# Changes to a nanobody designed against Shewanella LolB

The target is the outer-membrane lipoprotein LolB from Shewanella.

Target sequence: MNNLKRFTESIFSCIALSTLLFLGGCQTLPPADDLTPITVSHPDQAKAWELQGKLAIKTPEDKLSANLYWRHSEERDELTLTTMLGTTVLTLEATPNSAHLHIDGKDFKDNNAQDLLERVSGWSIPLADLPLWITGQIGSQDRVLSRDSKANPKQLINDQTPPSWVVEFLSWQLQSGAHIPHQLKLERGDLQLKLQINQWQALGKATIMIGEKP

Starting nanobody, numbered sequentially along the chain: EVQLLESGGGLVQAGDSLRLSCAASGRTDGILTMGWFRQAPGKEREFVAAILFLADNTYYADSVKGRFTISRDNAKNTVYLQMNSLKPEDTAIYYCAASERLGFGSISKLSEWDYWGQGTQVTVSS

Computed backbone of the complex, before any changes:
């Protein structure tokens, strides 16, 4: 009798622990693609990722703060800005050949996301470089101006499209096993962007067996 | 084409209030920002207030902050300027303006605004 009771208690403990592990592993999985959470040692190993954080935009006449969700892959970008109360105010969906912005119940479409963003924002944001900067990576057209005592980039400049972008990496963190920025500031002329990255989850493709759809 | 029609101007005494309205009509689907400018006699047109359709953020010139309030009706392309504690220095033609941009440029630059109304006169006597 006592051995059976101990055995059943041991079985229940293992089940409860296994259930908690499964629940923790499922909370960030995307529904619409074959990308799954992975661990990386450097951000360049993550060709796809999800980001949650805060964005502040400042100009001489205007200041905006929002919560940012960004799902990035080589094939698609999905950005959502929400109010501090959680109401969605902007969504942007982009592929290499299409862009769709939804704001205020209105839809804007273009074949090119950079052109669409410039039209509605007034800034030439280099779309290929922004994912790199947010993860602390240096693009081929970037020049590192300074590094901190741990050799992390501290300030870089991109002058491909005048006026130049200046990026400052204010603090760093460990996310998905990779060393990435926690806070960064981007400046171009009178425009200032500040990002705080609260979560960054690296994503990778699952193994695909012959005959399975992607 | 977008058309902007202002209303609500008039003659009032110092310390009074007025409410201006601007209704947008036509092809309004591209509008992301609306605002108000004013032009006093012998002066250049100057920024007063704006409402950005991104989260309904508002911005005011320093000279009107705390006295003027911009708002909009989300079901209509209509914005309002509530003007309280009016001063003789507020005497001007008030122009409604609209932009197809999110308002992250220089809001005070006239060239950033795509559409303009005809204006409505506000006169504040001592």
């Amino acid at each position: 009798m006592n051995n059976l009771k101990r055995f059943t208690e041991s079985i229940f403990s293992c089940i409860a622990l296994s259930t908690l592990l499964f629940l923790g592993g499922c909370q960030t999985l995307p529904p619409a693609d074959d990308l799954t959470p992975i661990t990386v040692s450097h951000p360049d190993q993550a060709k796809a990722w999800e980001l949650q954080g805060k964005l502040a935009i400042k100009t001489p006449e205007d200041k905006l703060s929002a919560n940012l969700y960004w799902r990035h892959s080589e094939e698609r970008d999905e950005l959502t800005l929400t109010t501090m109360l959680g109401t969605t105010v902007l969504t942007l969906e982009a592929t290499p050949n299409s862009a769709h912005l939804h704001i205020d119940g209105k839809d804007f479409k273009d074949n090119n996301a950079q052109d669409l963003l410039e039209r509605v924002s007034g800034w030439s944001i280099p779309l290929a470089d922004l994912p790199l900067w947010i993860t602390g990576q240096i693009g081929s057209q970037d020049r590192v101006l300074s590094r901190d005592s741990k050799a992390n980039p501290k300030q870089l400049i991109n002058d491909q499209t005048p006026p130049s972008w200046v990026v400052e990496f204010l603090s760093w963190q460990l996310q998905s096993g990779a060393h990435i920025p926690h806070q960064l500031k981007l400046e171009r002329g009178d425009l200032q962007l500040k990002l705080q990255i609260n979560q960054w989850q690296a994503l990778g493709k699952a193994t695909i067996m012959i005959g399975e759809k992607p | 084409e977008v058309q902007l029609l202002e209303s609500g101007g008039g003659l009032v005494q110092a310390g009074d209030s007025l409410r201006l309205s601007c209704a947008a009509s036509g092809r309004t689907d591209g509008i992301l920002t609306m605002g108000w400018f004013r032009q006093a006699p012998g002066k250049e047109r100057e920024f007063v207030a704006a409402i950005l359709f991104l989260a309904d953020n508002t911005y005011y010139a320093d000279s009107v902050k705390g006295r003027f309030t911009i708002s909009r009706d989300n079901a209509k392309n209509t914005v309002y300027l509530q003007m309280n504690s009016l001063k003789p220095e507020d005497t001007a033609i008030y122009y409604c303006a609209a932009s197809e941009r999110l308002g992250f440029g220089s809001i005070s630059k006239l060239s950033e605004w795509d559409y303009w109304g005809q204006g409505t006169q506000v006169t504040v006597s001592s």

All structures and effects on binding are model predictions, untested by experiment.

Round 1. G30L, in the nanobody's CDR1, is strongly disfavored by the calculation. Gly30 only grazes the target's Phe108, and with leucine in its place the model finds no reliable way to dock the nanobody. A hydrophobic side chain can pack well against an aromatic ring, but this loop may lack the room, or may need a backbone shape that glycine adopts most easily. The starting design remains the baseline.

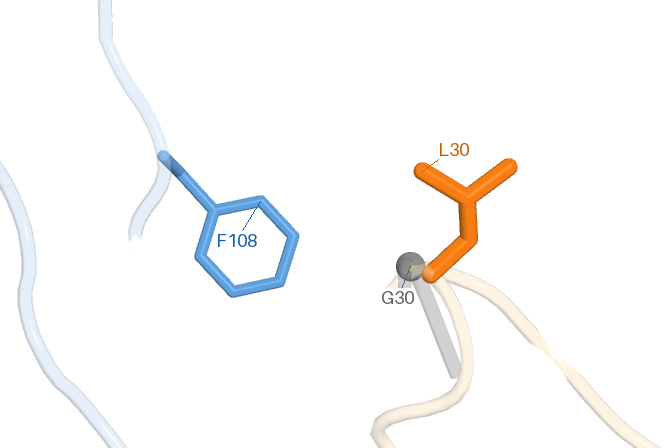
G30L laid onto the baseline pose near target Phe108, with the old residue in gray, the new one in orange and the target's residues in blue. In every panel, a dashed line is a polar contact in that particular model; the text counts only contacts that most of the models share.

Round 2. G105P, in CDR3, brings a large predicted loss. Gly105 lies lightly against the target's Thr59, Glu61, Ser121 and Trp123, whereas the proline variant cannot be placed with confidence. Proline restricts the backbone, removes its amide hydrogen and adds bulk, any of which could disturb the loop.

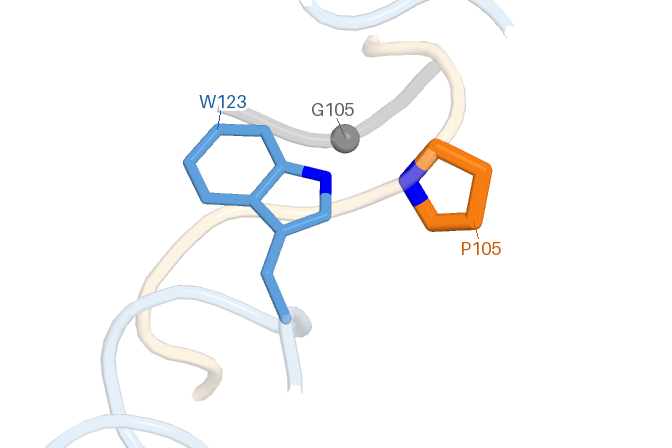
G105P laid onto the baseline pose, with target Trp123.

Round 3. S106T, also in CDR3, is predicted to improve binding. Ser106 forms a hydrogen bond with the target's Glu61, while threonine only brushes that residue, so the direct contacts do not explain the gain. One possibility is that threonine, being branched close to the backbone, steadies a useful loop shape. The change is carried forward into a new baseline.

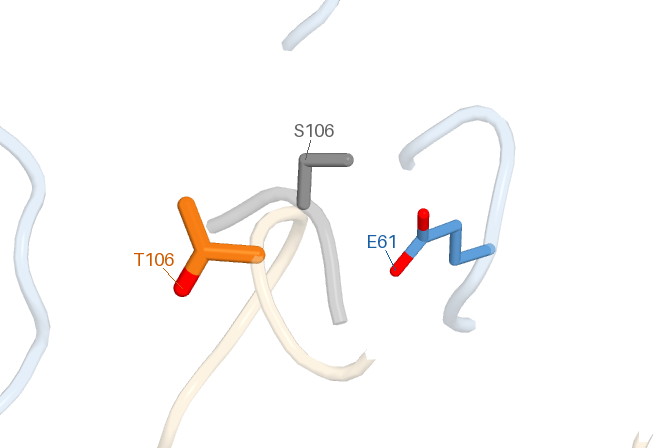
S106T beside target Glu61.

Round 4. A55L, in CDR2, is predicted to impair binding. Ala55 rests against the target's Val89, and leucine keeps that contact while also reaching Leu64. Elsewhere, the nanobody's Phe104 gains packing against target Lys63, but hydrogen bonds disappear between nanobody Tyr59 and the Lys63 backbone, the Phe104 backbone and target Trp123, and the nanobody's Ile107 backbone and target Glu61. The larger side chain seems to gain local contact at the price of shifting the wider interface.

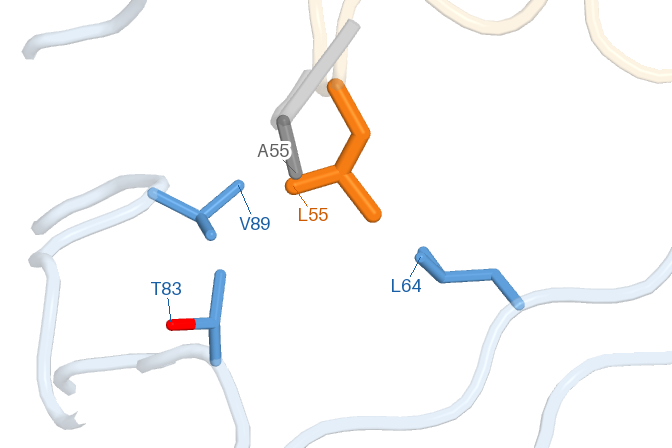
A55L among target Leu64, Thr83 and Val89.

Round 5. L52R, in CDR2, leaves predicted binding about the same. Leu52 has no persistent contact with the target, whereas arginine forms a salt bridge with the target's Asp62. The cost of drawing both charges out of water and ordering a long side chain may cancel their attraction. The baseline keeps leucine.

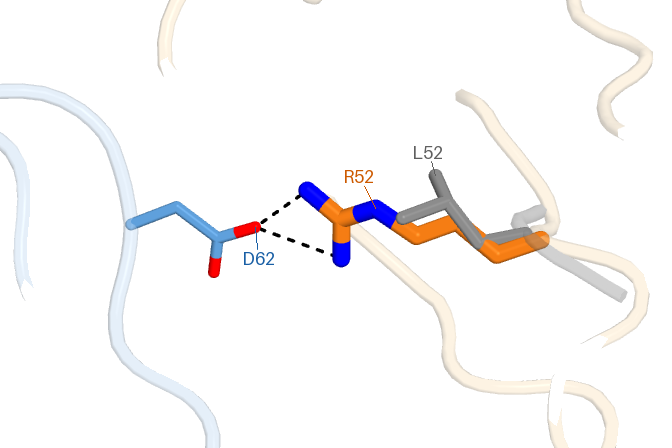
L52R beside target Asp62.

Round 6. The calculation strongly disfavors F104Y, in CDR3. In the baseline, Phe104 lies against the target's Asp62 and Leu64, and its backbone forms a hydrogen bond with target Trp123. Tyrosine adds only a hydroxyl group, yet no dependable complex emerges. The ring's surroundings may offer neither space nor a hydrogen-bonding partner for a polar tip.

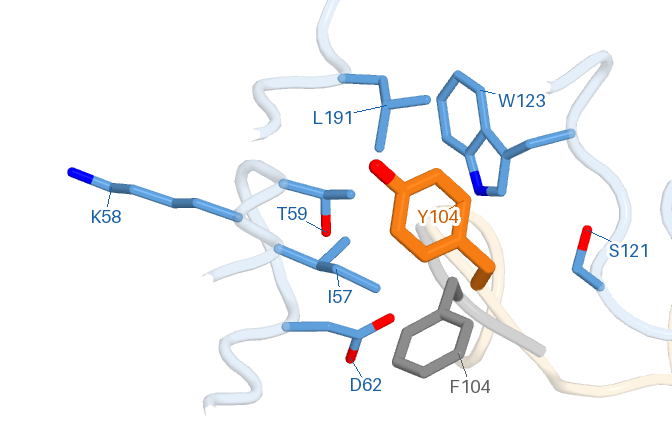
F104Y laid onto the baseline pose, with target residues including Ile57, Asp62 and Trp123.

Round 7. R101Q, in CDR3, is predicted to impair binding severely. Arg101 packs against the target's Val120, in a helix, and the glutamine variant has no well-defined bound position. Because the original contact is with a nonpolar residue, arginine's long hydrocarbon stem may matter, although the change alters length and charge together.

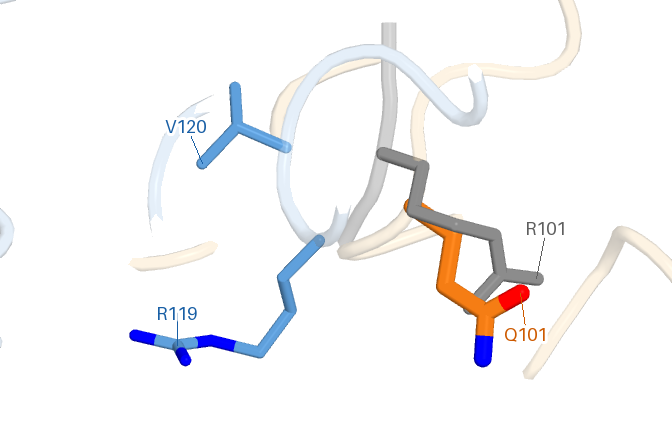
R101Q laid onto the baseline pose, with target Arg119 and Val120.

Round 8. Y59Q, in CDR2, is roughly neutral in the calculation. Tyr59 rests on the target's Asp62 and forms a hydrogen bond with the backbone of Lys63. Glutamine bonds instead to the backbone of target Glu61 and packs against both Glu61 and Asp62. One set of contacts apparently compensates for the other, suggesting that the aromatic ring is dispensable. The baseline is unchanged.

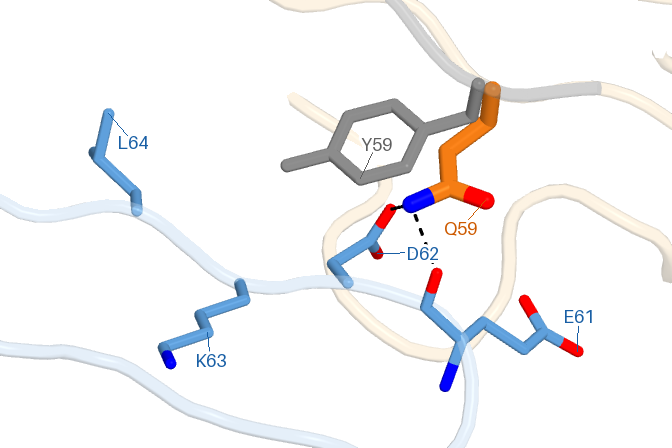
Y59Q alongside target Glu61, Asp62, Lys63 and Leu64.

Round 9. With L32M, in CDR1, the predicted loss is large. Leu32 sits against Ile103 and Phe108, hydrophobic residues on the target's strands, and with methionine the model cannot settle on a complex. Both side chains are nonpolar and similar in size, so the patch probably selects for leucine's branched shape over a straighter, more flexible chain.

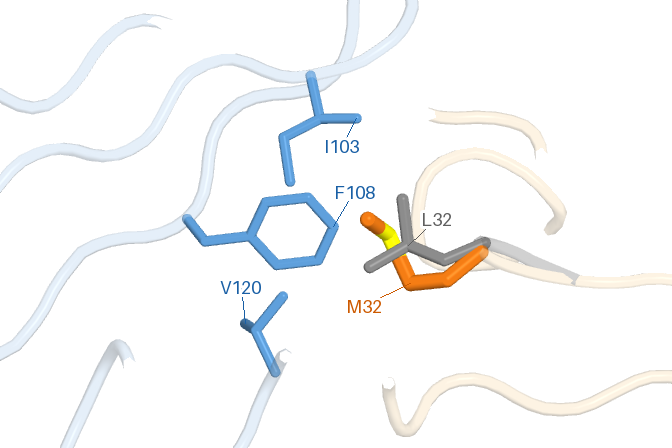
L32M laid onto the baseline pose, with target Ile103, Phe108 and Val120.

Round 10. F104D, in CDR3, is heavily disfavored by the calculation. It removes the ring that packs against the target's Asp62 and Leu64, and no credible binding arrangement remains. Aspartate is probably too short to fill the same space, and it would bring a negative charge close to that of Asp62.

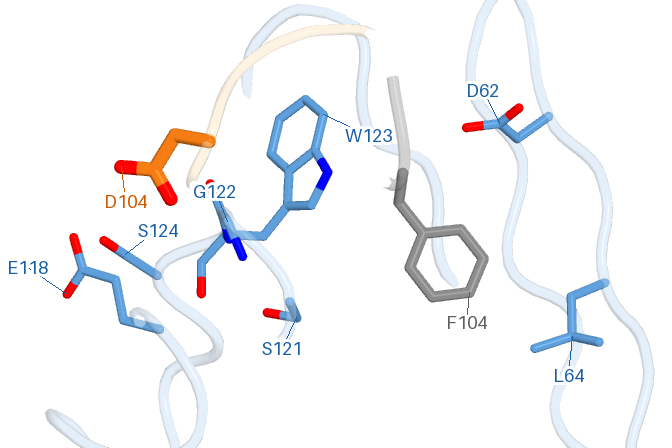
F104D laid onto the baseline pose, with target residues including Asp62, Leu64 and Trp123.

Round 11. F53N, in CDR2, produces a steep predicted loss. Phe53 lies against the target's Asp104, and the asparagine variant cannot be docked reliably. A polar amide might seem a natural neighbor for aspartate, but the result suggests that the ring's broad surface matters more, either for contact or for supporting the nanobody's own loops.

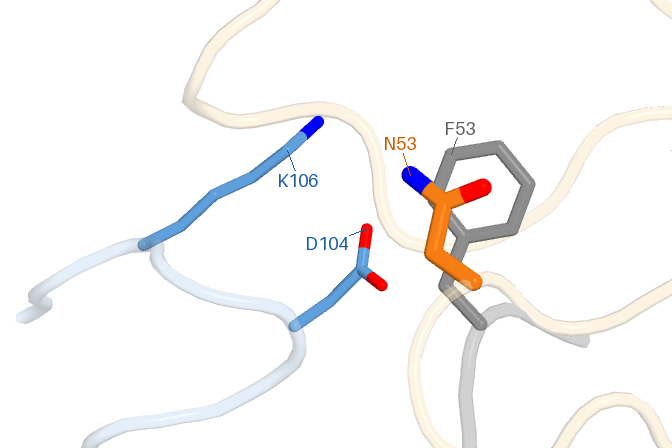
F53N laid onto the baseline pose, with target Asp104 and Lys106.

Round 12. F104H, in CDR3, is predicted to impair binding greatly. Histidine retains a flat ring where phenylalanine meets the target's Asp62 and Leu64, yet the placement of the nanobody becomes uncertain. Tyrosine, aspartate and histidine differ in size but are all more polar than phenylalanine, which suggests that this site needs a nonpolar side chain.

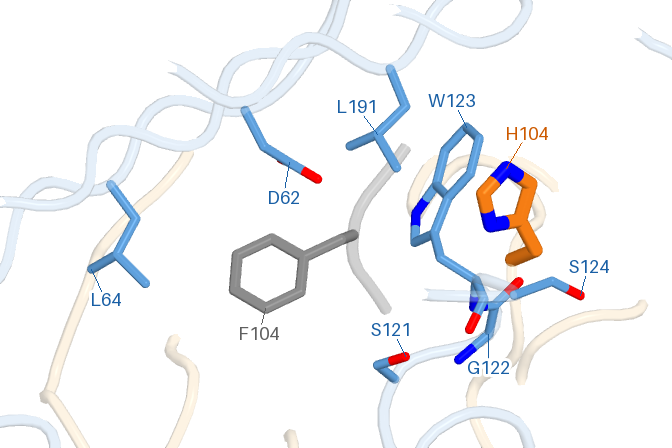
F104H laid onto the baseline pose, with target residues including Asp62, Leu64 and Trp123.

Round 13. G30E, in CDR1, gives a large predicted loss. Glycine's glancing contact with the target's Phe108 gives way to a complex that cannot be modelled with confidence. Since a charged side chain fares as poorly as the hydrophobic leucine, the likely constraint is space or backbone geometry.

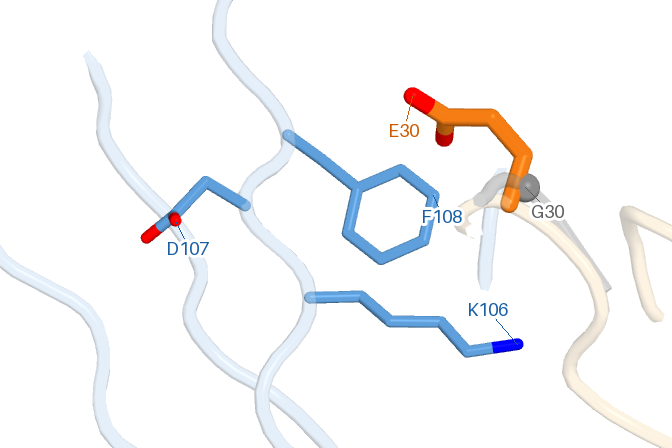
G30E laid onto the baseline pose, with target Lys106, Asp107 and Phe108.

Round 14. G103S, in CDR3, is strongly disfavored by the calculation. Gly103 makes only faint contact with the target's Asp62 and Ser121, but even the small serine side chain leaves no convincing bound structure. Those contacts explain little. Glycine may instead permit a bend that presents its nanobody neighbors, Leu102 and Phe104, to the target.

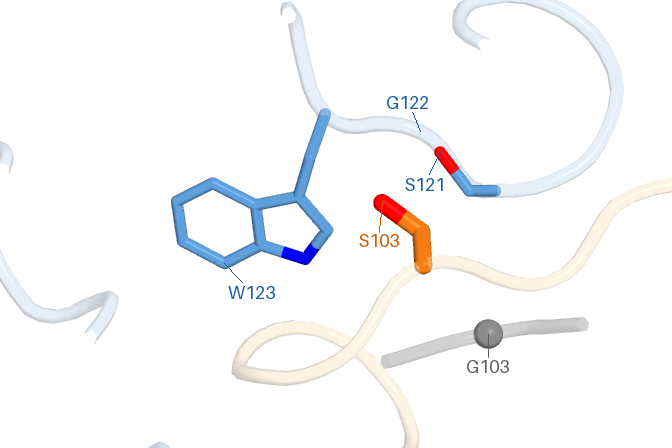
G103S laid onto the baseline pose, with target Ser121, Gly122 and Trp123.

Round 15. For N57E, in CDR2, the model predicts a major loss. Asn57 skims the target's Lys63 and Leu64, and the glutamate variant yields no trustworthy complex. A nearby lysine does not guarantee a salt bridge: the longer side chain may fit poorly, or its charge may be unwelcome near the target's Glu61 and Asp62.

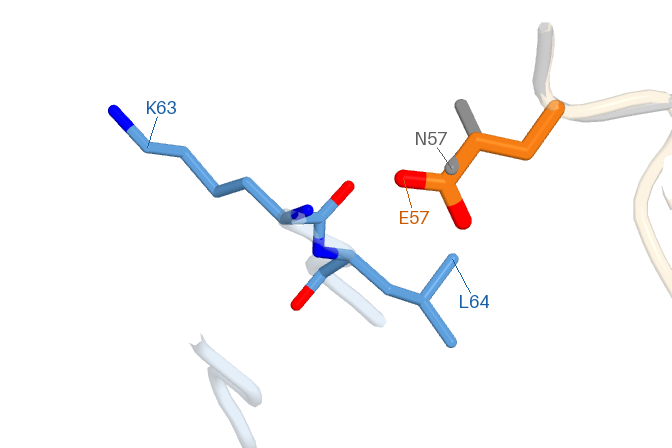
N57E laid onto the baseline pose, with target Lys63 and Leu64.

Round 16. Y59L, in CDR2, is favored by the calculation. Leucine gives up tyrosine's hydrogen bond to the backbone of target Lys63, keeps the packing against Asp62 and extends it to Glu61. The nanobody's Lys76 and Leu102 also gain contact with target Asp104 and Ser121, respectively. Glutamine reaches the same acidic pair without benefit, so the gain may reflect leucine's fit against the carbon portions of those residues, or better seating of the whole nanobody. Y59L joins S106T in the baseline.

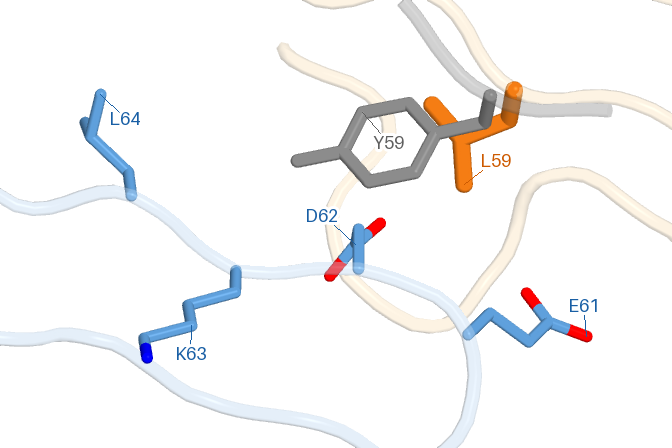
Y59L alongside target Glu61, Asp62, Lys63 and Leu64.

Round 17. G105P, now made on the updated baseline, is again predicted to impair binding severely. Here the backbone of Gly105 forms a hydrogen bond with the target's Asp62, and the proline variant has no reliable docking position. Proline cannot donate a backbone hydrogen bond, but its similar effect in round 1, where that bond is absent, suggests that loop shape or crowding also matters.

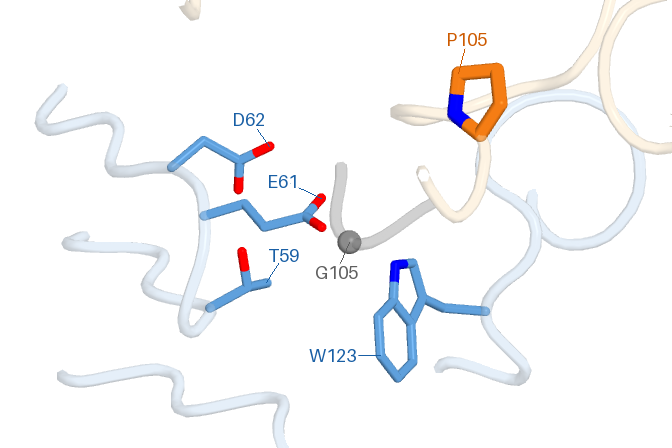
G105P laid onto the baseline pose, with target Thr59, Glu61, Asp62 and Trp123.

Round 18. N57S, in CDR2, leads to a large predicted loss. In this baseline Asn57 forms a hydrogen bond with the backbone of the target's Lys63, and with serine the complex is poorly defined. Serine may be too short to reach. As the longer glutamate is also disfavored, asparagine's particular length and amide group both seem to suit the position.

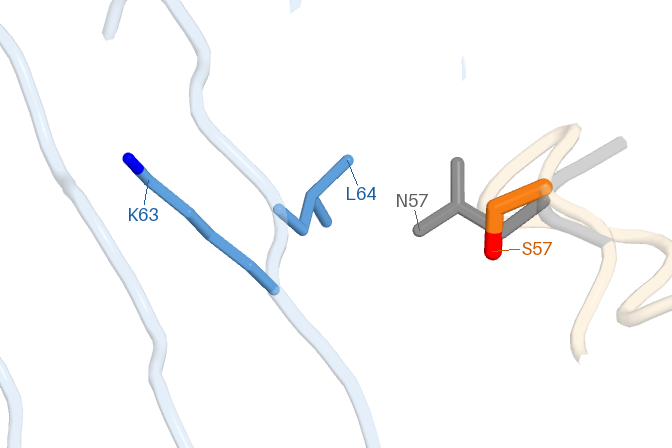
N57S laid onto the baseline pose, with target Lys63 and Leu64.

The best design overall carries S106T and Y59L. The calculation strongly favors it over the starting nanobody, and its interface is predicted with moderate confidence.

Final sequence: EVQLLESGGGLVQAGDSLRLSCAASGRTDGILTMGWFRQAPGKEREFVAAILFLADNTLYADSVKGRFTISRDNAKNTVYLQMNSLKPEDTAIYYCAASERLGFGTISKLSEWDYWGQGTQVTVSS

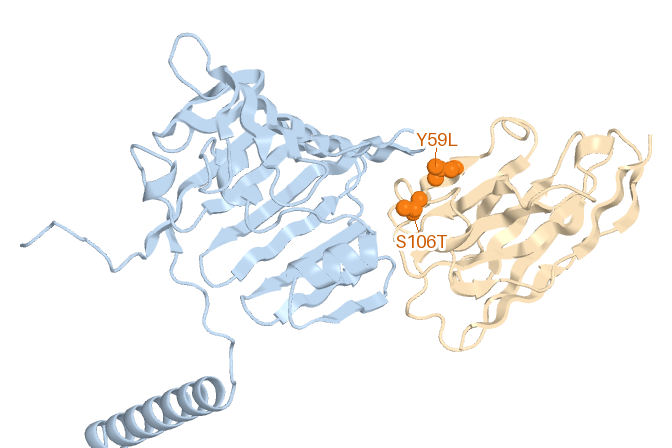
The whole final complex, with the target in pale blue, the nanobody in pale orange and the side chains introduced by S106T and Y59L as orange spheres.

The predictions favor a binder that pairs closely fitted nonpolar side chains with hydrogen bonds involving the backbone. On the target's strands, nanobody Leu32 covers Ile103 and Phe108, Leu54 meets Leu64, Val89 and Leu90, and Ala55 rests on Val89. The backbones of nanobody Thr28 and Ile31 bond to target Lys106. Target Asp104 receives packing from Phe53 and salt bridges from framework Arg72 and Lys76, though the nanobody's Asp56 puts a like charge nearby. In CDR3, the backbones of Leu102, Phe104, Gly105 and Ile107 bond to target Val120, Trp123, Asp62 and Glu61, respectively, and Ser108 also bonds to Glu61. Many of these contacts are not probed by any change.

Among the side chains compared, the calculation favors phenylalanine at nanobody positions 53 and 104, leucine at 32 and 59, the small alanine at 55, asparagine at 57, arginine at 101 and threonine at 106. It argues against replacing the glycines at 30, 103 and 105, adding polarity at 53 or 104, and adding bulk at 55. An extra salt bridge or hydrophobic contact does not by itself ensure a predicted gain, and both favored changes give up a side-chain hydrogen bond, which suggests that the fit of the loops as a whole counts for more against this surface.